The target, the bacterial addiction module toxin RelE: MSRWRIEFDDRAAKQFRRLGVVDQKRVRSFLDDRVLQSDDPRVLGKSLSGPMAGLWRYRVGDLRIVVRIEHDVLVVYVVAIDDRSRVYR

The starting design, an antibody Fv: VH: EVQLVESGGGLVQPGGSLRLSCAASGFTFSSYSMHWVRQAPGKGLEWVAYISTDGSSTSYADSVKGRFTISADTSKNTAYLQMNSLRAEDTAVYYCARKFISRLYGYNALTPGPLDYWGQGTLVTVSS VL: DIQMTQSPSSLSASVGDRVTITCRASQSILYSLAWYQQKPGKAPKLLIYSADDLQSGVPSRFSGSRSGTDFTLTISSLQPEDFATYYCQQYLSFSATFGQGTKVEIK

The site on RelE has two adjoining parts. Heavy-chain CDR-H3 lies along the target strand carrying I6, E7 and F8 and reaches the helical residues A13, F16, R28, L31 and D32. The light chain covers a sheet face that includes target L55, R68, E70, V75, Y77 and V79, along with M52 in a loop and the charged D9 and R11.

Every structure and outcome here is a computational prediction, and none has been measured in the lab. Antibody residues are marked heavy-chain or light-chain, and numbering runs sequentially along each chain. Each variant is compared with the parent, the best design at that point.

The first variant pairs heavy-chain L104->M with heavy-chain T111->L and is expected to reduce affinity. In the parent, these CDR-H3 residues touch different parts of the site: the leucine rests against target F8, A13 and F16, and the threonine against target Y77. Methionine is more flexible than leucine, and the second change trades a hydroxyl for bulk. Either could be costly, but the variant cannot be placed reliably on the target, and neither change is kept.

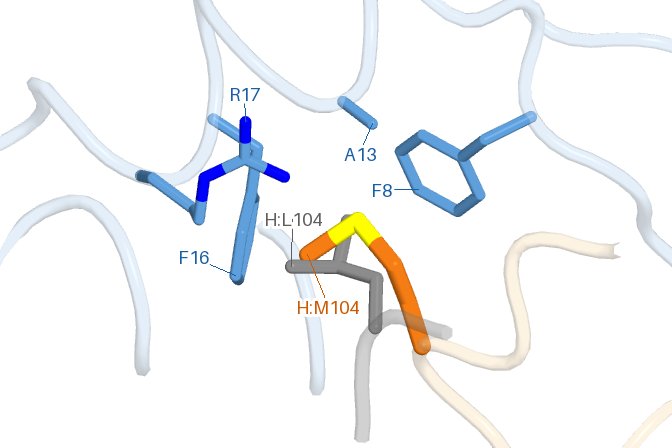
Heavy-chain L104->M beside target F8, A13, F16 and R17, with the old side chain gray, the new one orange and target residues blue. In every panel, a dashed line is a polar contact in that particular model; the description keeps to bonds found in a majority of the models.

Combining heavy-chain L104->Y with light-chain F94->Y is predicted to be harmful. The light-chain phenylalanine, in CDR-L3, lies against target E70, V73 and V75. Both changes bring a hydroxyl to a largely nonpolar contact, where it may pay for shedding water unless it finds a partner. No dependable structure shows whether either does, and the parent stands.

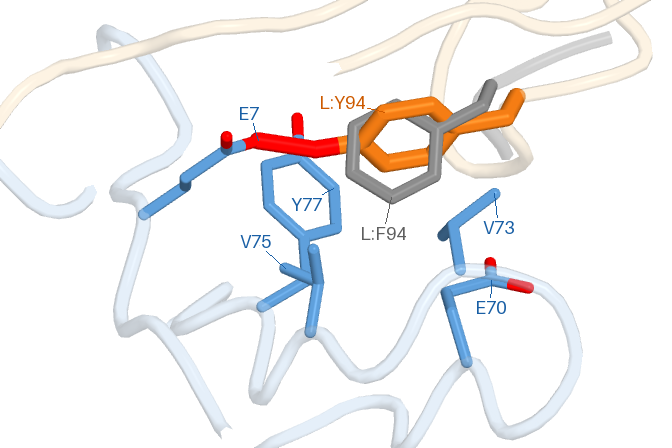
Light-chain F94->Y among target E7, E70, V73, V75 and Y77.

Heavy-chain S57->N together with heavy-chain L104->R is expected to lower affinity. The CDR-H2 serine only grazes target R5, whereas the leucine occupies the hydrophobic patch around target F8 and F16. Putting a charge on that patch seems the likelier problem, although the changes are not separated and the new arrangement is uncertain. Both are dropped.

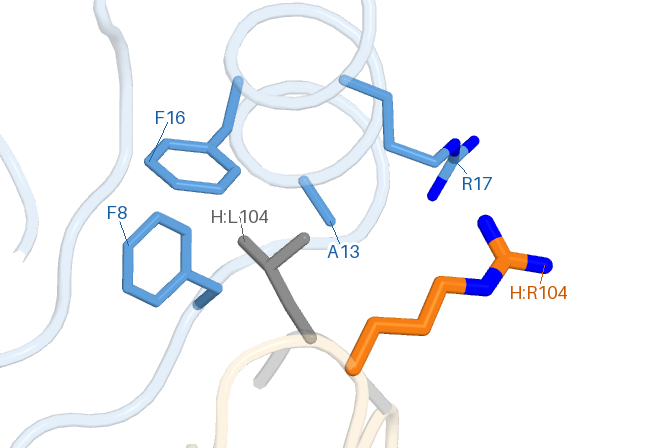
Heavy-chain L104->R with target F8, A13, F16 and R17.

In CDR-L1, the single change light-chain Y31->N is predicted to be harmful. The parent's tyrosine lies against target R11, and an aromatic ring offers a broad surface for arginine's chain and flat charged group. Asparagine is probably too small to do the same, though its contacts cannot be established. The tyrosine stays.

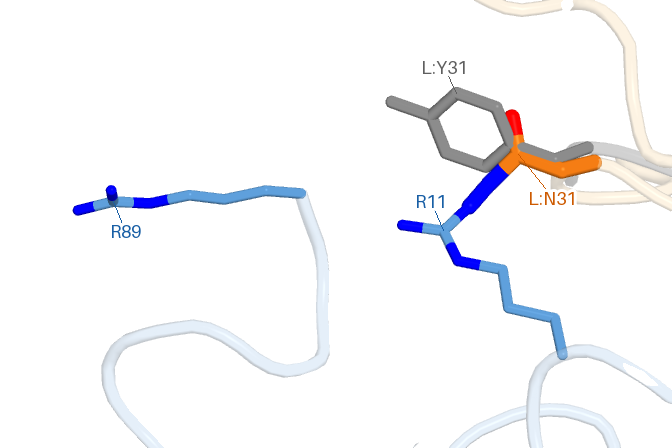
Light-chain Y31->N near target R11 and R89.

Light-chain S93->Y, in CDR-L3, leaves predicted affinity about where it was. The serine sits at the fringe of target R68 and E70, so there may be little to lose. The model does not settle on a placement for this variant, however, so nothing shows that the ring finds a useful contact. It is not adopted.

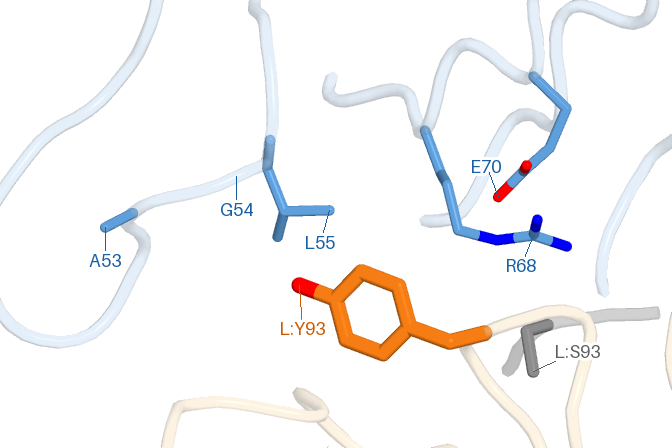
Light-chain S93->Y with target A53, G54, L55, R68 and E70.

A loss of affinity is expected from light-chain S28->D. This CDR-L1 serine touches target M52, whose nonpolar side chain offers nothing to compensate a carboxylate. That mismatch is a plausible cause, but there is no trustworthy structure to confirm it. Serine is retained.

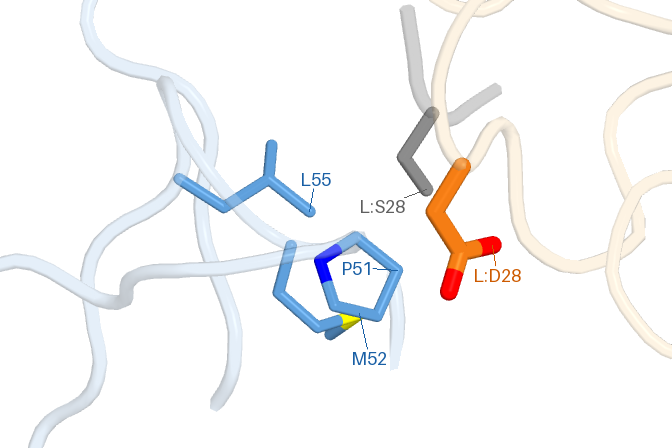
Light-chain S28->D beside target P51, M52 and L55.

The variant with heavy-chain S102->M and light-chain Y31->S is predicted to bind more weakly and is set aside. The parent's CDR-H3 serine makes only glancing contact with target D10 and A13, and where the methionine would lie is unclear. The light-chain change again removes the ring from target R11. This fits the asparagine result, although the methionine could also contribute.

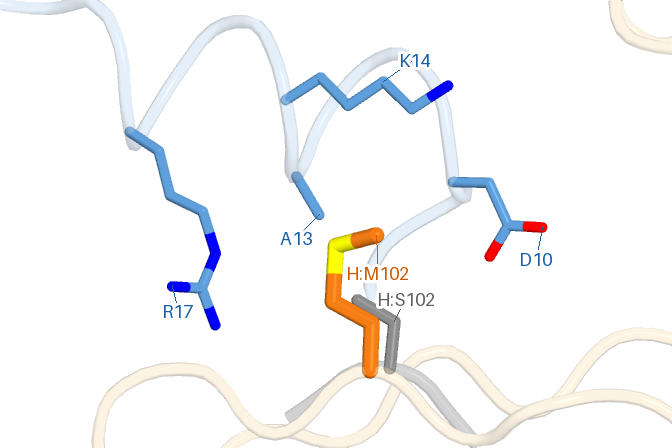
Heavy-chain S102->M facing target D10, A13, K14 and R17.

On its own, light-chain F94->Y is predicted to be harmless, with no clear benefit. The ring still meets target E70 and V73, loses its contact with target V75 and gains a hydrogen bond to target E7, apparently an even trade. The parent keeps phenylalanine. The result also points to heavy-chain L104->Y as the likely liability in the earlier pair of tyrosines.

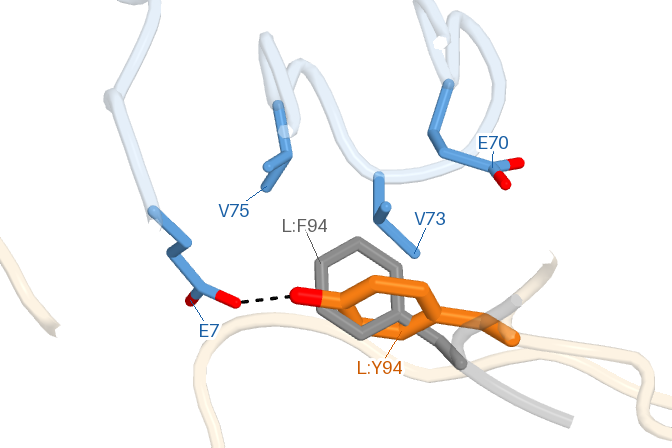
Light-chain F94->Y with target E7, E70, V73 and V75.

Heavy-chain L104->F and heavy-chain Y105->G together are expected to make little difference to affinity. Phenylalanine covers target F8, A13 and F16, as leucine does. Glycine gives up the tyrosine's packing against target F16 and R28, but its backbone hydrogen-bonds to that arginine, and heavy-chain Y107 now leans on the arginine too. The tyrosine at heavy-chain 105 thus appears dispensable in this setting, though gains and losses may be cancelling. The parent is unchanged.

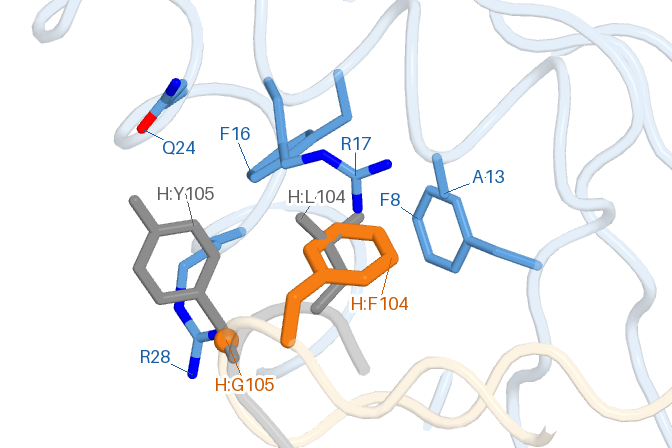
Heavy-chain L104->F and Y105->G against target F8, A13, F16, R17, Q24 and R28.

The combination of heavy-chain L104->F, heavy-chain Y105->L and light-chain S32->V is expected to enhance affinity greatly. Heavy-chain F104 keeps the contacts with target F8, A13 and F16 and extends to target R17. Heavy-chain L105 takes over the tyrosine's place against target F16 and R28, while heavy-chain Y107 gains both packing and a hydrogen bond with that arginine. In CDR-L1, valine exchanges the serine's hydrogen bond to target D9 for nonpolar contact with target Y77 and V79. Light-chain Q27 also picks up a hydrogen bond to the backbone of target A53.

A better hydrophobic fit on both parts of the site is a reasonable reading, since an exposed hydrogen bond competes with water and can be worth less than buried nonpolar surface. No single change can claim the gain. All three are carried forward in the new parent.

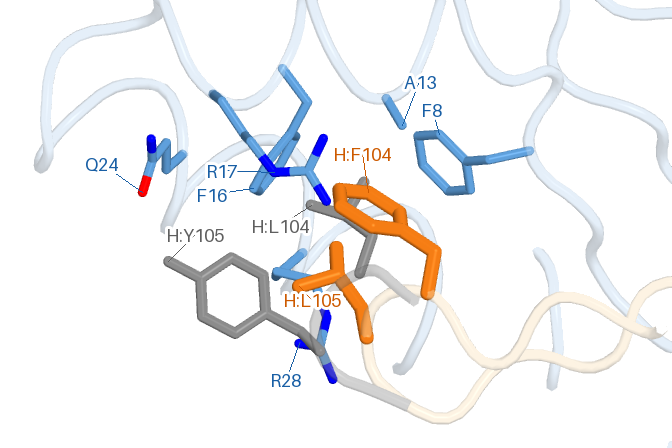
Heavy-chain L104->F and Y105->L against target F8, A13, F16, R17, Q24 and R28.

Heavy-chain G113->S is predicted to be very harmful. This glycine has no consistent contact with the target, and the variant yields no reliable complex, so contacts do not explain the loss. Glycine allows backbone angles and tight spaces that other residues tolerate poorly, and CDR-H3 may depend on that here. It stays.

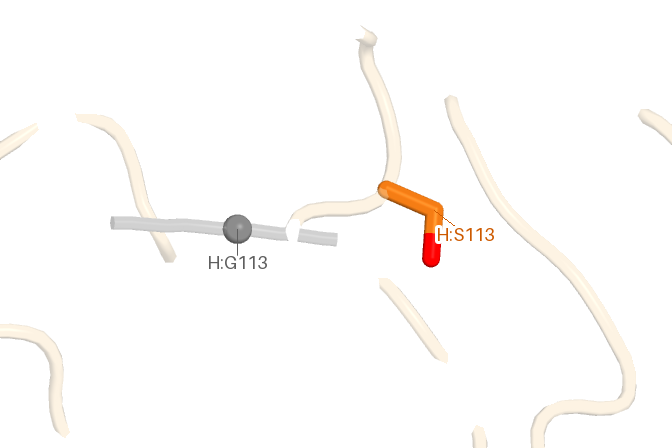
Heavy-chain G113->S, with the variant laid onto the parent's pose and no target residue close enough to draw.

Predicted affinity holds about level with heavy-chain T111->N. In the current parent, threonine hydrogen-bonds to target E7 and rests against both it and target Y77. Asparagine lets go of the glutamate but keeps touching the tyrosine and forms a hydrogen bond to it. Either small polar residue seems to serve, and threonine remains.

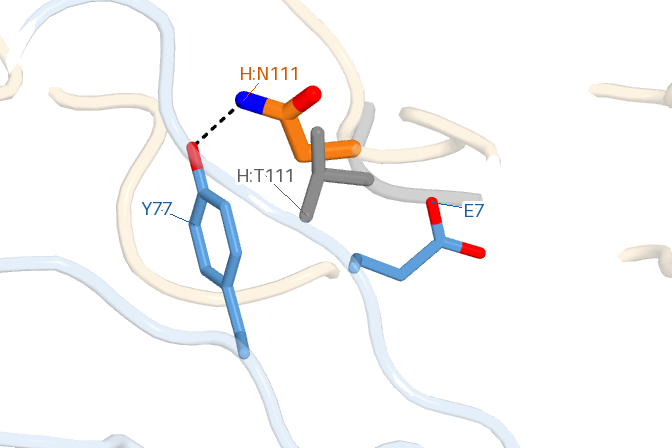
Heavy-chain T111->N beside target E7 and Y77.

In CDR-H2, heavy-chain Y50->W is predicted to be helpful. The tyrosine only brushes target V73 and the tryptophan has no lasting target contact, so the effect looks indirect. The new contacts appear in CDR-H3: heavy-chain L105 reaches target F8, and heavy-chain A109 settles against target R5 and forms a backbone-to-backbone hydrogen bond with target I6. The larger ring may nudge that loop toward the target strand. This variant becomes the parent.

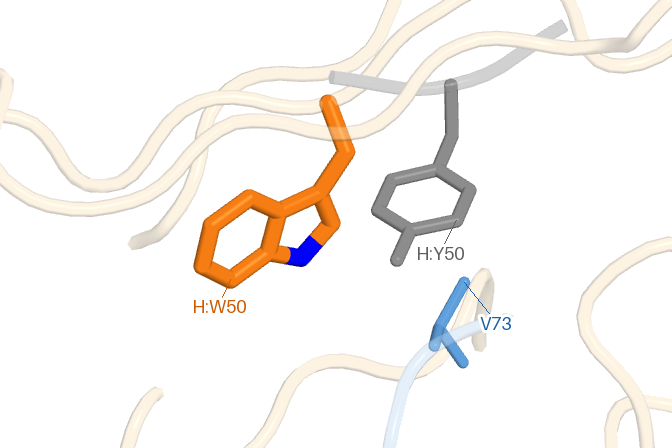
Heavy-chain Y50->W near target V73.

Heavy-chain L105->E, light-chain Y49->L and light-chain D53->L, made together, are expected to reduce affinity sharply. The first puts a carboxylate where leucine lies against target F8, F16 and R28. The second alters a framework residue that scarcely reaches target D10, and the third removes a CDR-L2 salt bridge with target K14. Lost hydrophobic contact and a lost charge pair are both plausible causes, but the variant has no dependable structure and the blame cannot be divided. None is kept.

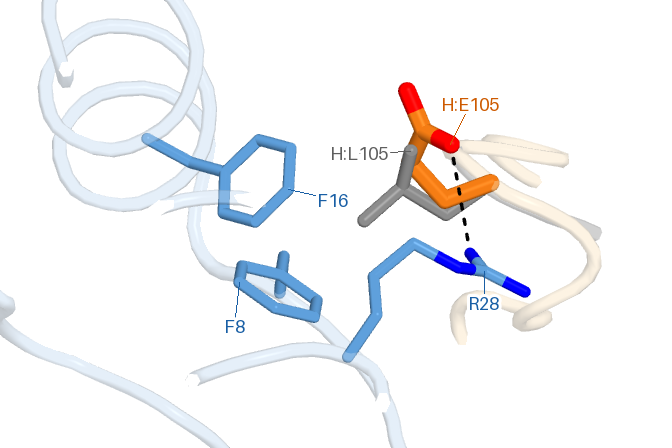
Heavy-chain L105->E with target F8, F16 and R28.

The reversion heavy-chain W50->Y, paired with heavy-chain L110->D, is expected to enhance affinity. Neither aromatic residue holds a steady target contact in this comparison. The leucine only skims target R5, while the aspartate sits near the like-charged target E7, and heavy-chain N108 loses a backbone hydrogen bond with target I6. These contacts do not account for the gain.

The variant is the new parent. It differs from the design that preceded the tryptophan only by heavy-chain D110, so the aspartate appears helpful in its own right, perhaps through loop shape or by replacing an underused hydrophobic side chain.

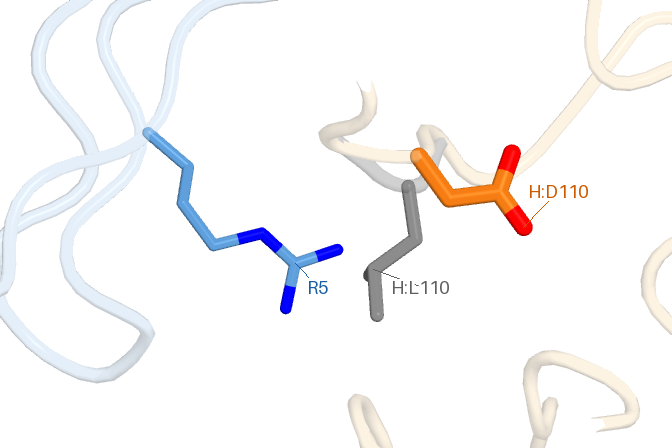
Heavy-chain L110->D near target R5.

For heavy-chain L105->P, the prediction is a large loss of affinity. Proline is unlikely to match leucine's reach across target F8, F16 and R28, and it also constrains the backbone and removes its amide hydrogen. Glycine is tolerated here in an earlier variant, so a distorted loop seems a better explanation than lost bulk alone. The variant's placement is too uncertain to check this, and leucine stays.

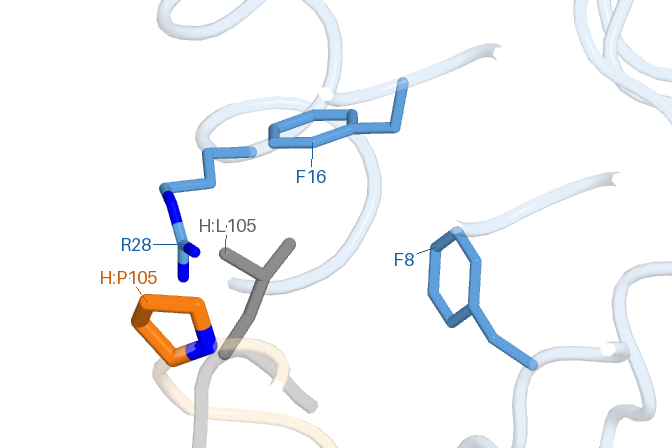
Heavy-chain L105->P beside target F8, F16 and R28.

Light-chain L92->I is predicted to be harmless but no improvement. This CDR-L3 leucine touches target L55, R68 and Y77, whereas isoleucine touches target Y77 and V79. The sheet face seems broad enough to accept either branching pattern. The parent keeps leucine.

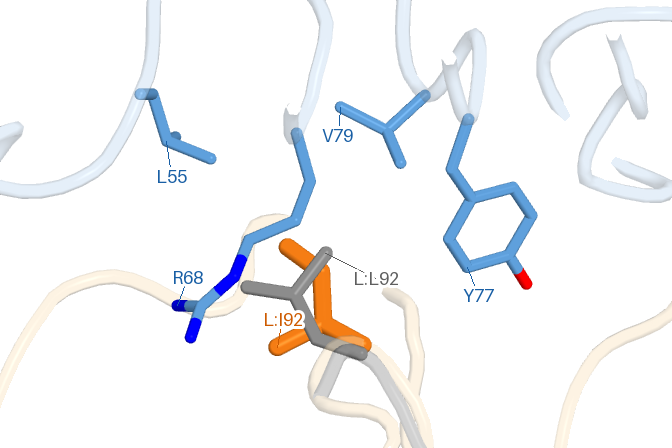
Light-chain L92->I over target L55, R68, Y77 and V79.

Heavy-chain A109->T is expected to reduce affinity. The alanine fits closely against target R5, I6, E7 and V75, with its backbone hydrogen-bonded to that of target I6. Threonine lies farther along, against target F8 and D10, and hydrogen-bonds to the aspartate. Its neighbours shift too: heavy-chain K99 swaps its salt bridge from target E7 to target D10, heavy-chain S102 hydrogen-bonds to target R17, and heavy-chain N108 pairs with the backbone of target F8. Meanwhile heavy-chain L105 loses target F8 and heavy-chain Y107 loses target I6.

The branched side chain probably does not fit the alanine's space and displaces the loop, with the new polar contacts failing to repay the lost packing. Alanine is retained.

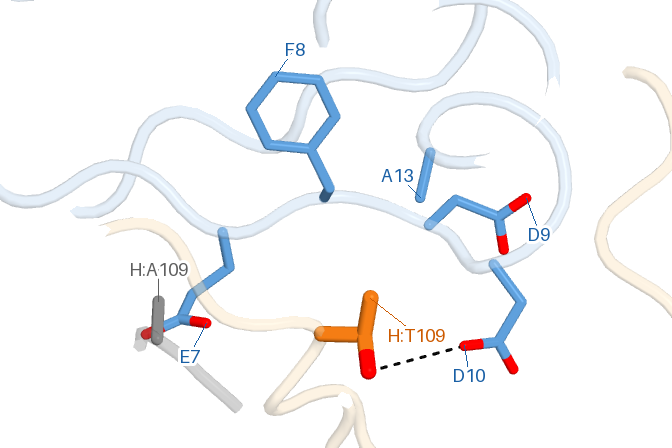
Heavy-chain A109->T with target E7, F8, D9, D10 and A13, the parent laid onto the variant's pose.

The best design overall carries heavy-chain L104->F, Y105->L and L110->D with light-chain S32->V. Its interface is modelled with confidence, and it is predicted to bind far better than the starting design.

Its sequence: VH: EVQLVESGGGLVQPGGSLRLSCAASGFTFSSYSMHWVRQAPGKGLEWVAYISTDGSSTSYADSVKGRFTISADTSKNTAYLQMNSLRAEDTAVYYCARKFISRFLGYNADTPGPLDYWGQGTLVTVSS VL: DIQMTQSPSSLSASVGDRVTITCRASQSILYVLAWYQQKPGKAPKLLIYSADDLQSGVPSRFSGSRSGTDFTLTISSLQPEDFATYYCQQYLSFSATFGQGTKVEIK

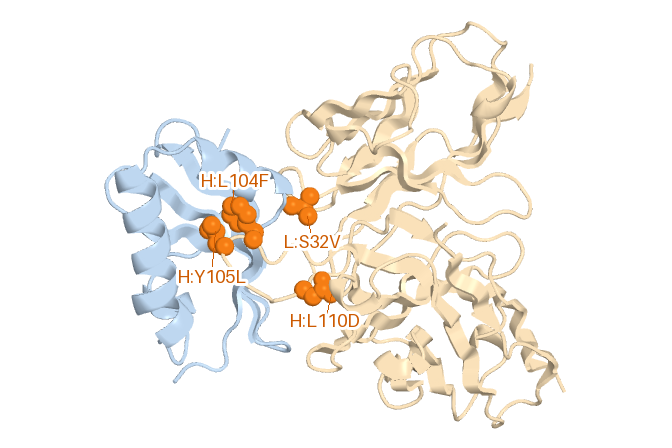
The whole final complex, with the target pale blue, the antibody pale orange and the side chains that differ from the start as orange spheres.

Against RelE, the predictions favor a CDR-H3 that covers the patch around target F8 and F16 with nonpolar side chains, here heavy-chain F104 and L105. Beside them, heavy-chain Y107 spans target I6, F8, L31 and L36 while hydrogen-bonding to target R28 and D32, a job suited to a ring with a polar tip. Along the target strand they favor small residues: heavy-chain A109 for backbone pairing with target I6, and threonine or asparagine at heavy-chain 111 against target Y77. Heavy-chain K99 supplies a countercharge for target E7. Heavy-chain D110 and G113 are favored as well, although direct contacts do not show why.

On the other part of the site, the favored design lays light-chain L30, V32, L92 and F94 across target M52, L55, V73, V75, Y77 and V79, with isoleucine tolerated at light-chain 92 and tyrosine at light-chain 94. It keeps the ring of light-chain Y31 against target R11, and pairs light-chain D52 and D53 with target R11 and K14.

The predictions argue against proline at heavy-chain 105, threonine at heavy-chain 109, serine at heavy-chain 113, aspartate at light-chain 28 and a small polar residue at light-chain 31. Less certainly, because the evidence comes from combined changes, they also disfavor methionine, tyrosine or arginine at heavy-chain 104, glutamate at heavy-chain 105 and loss of the acid at light-chain 53.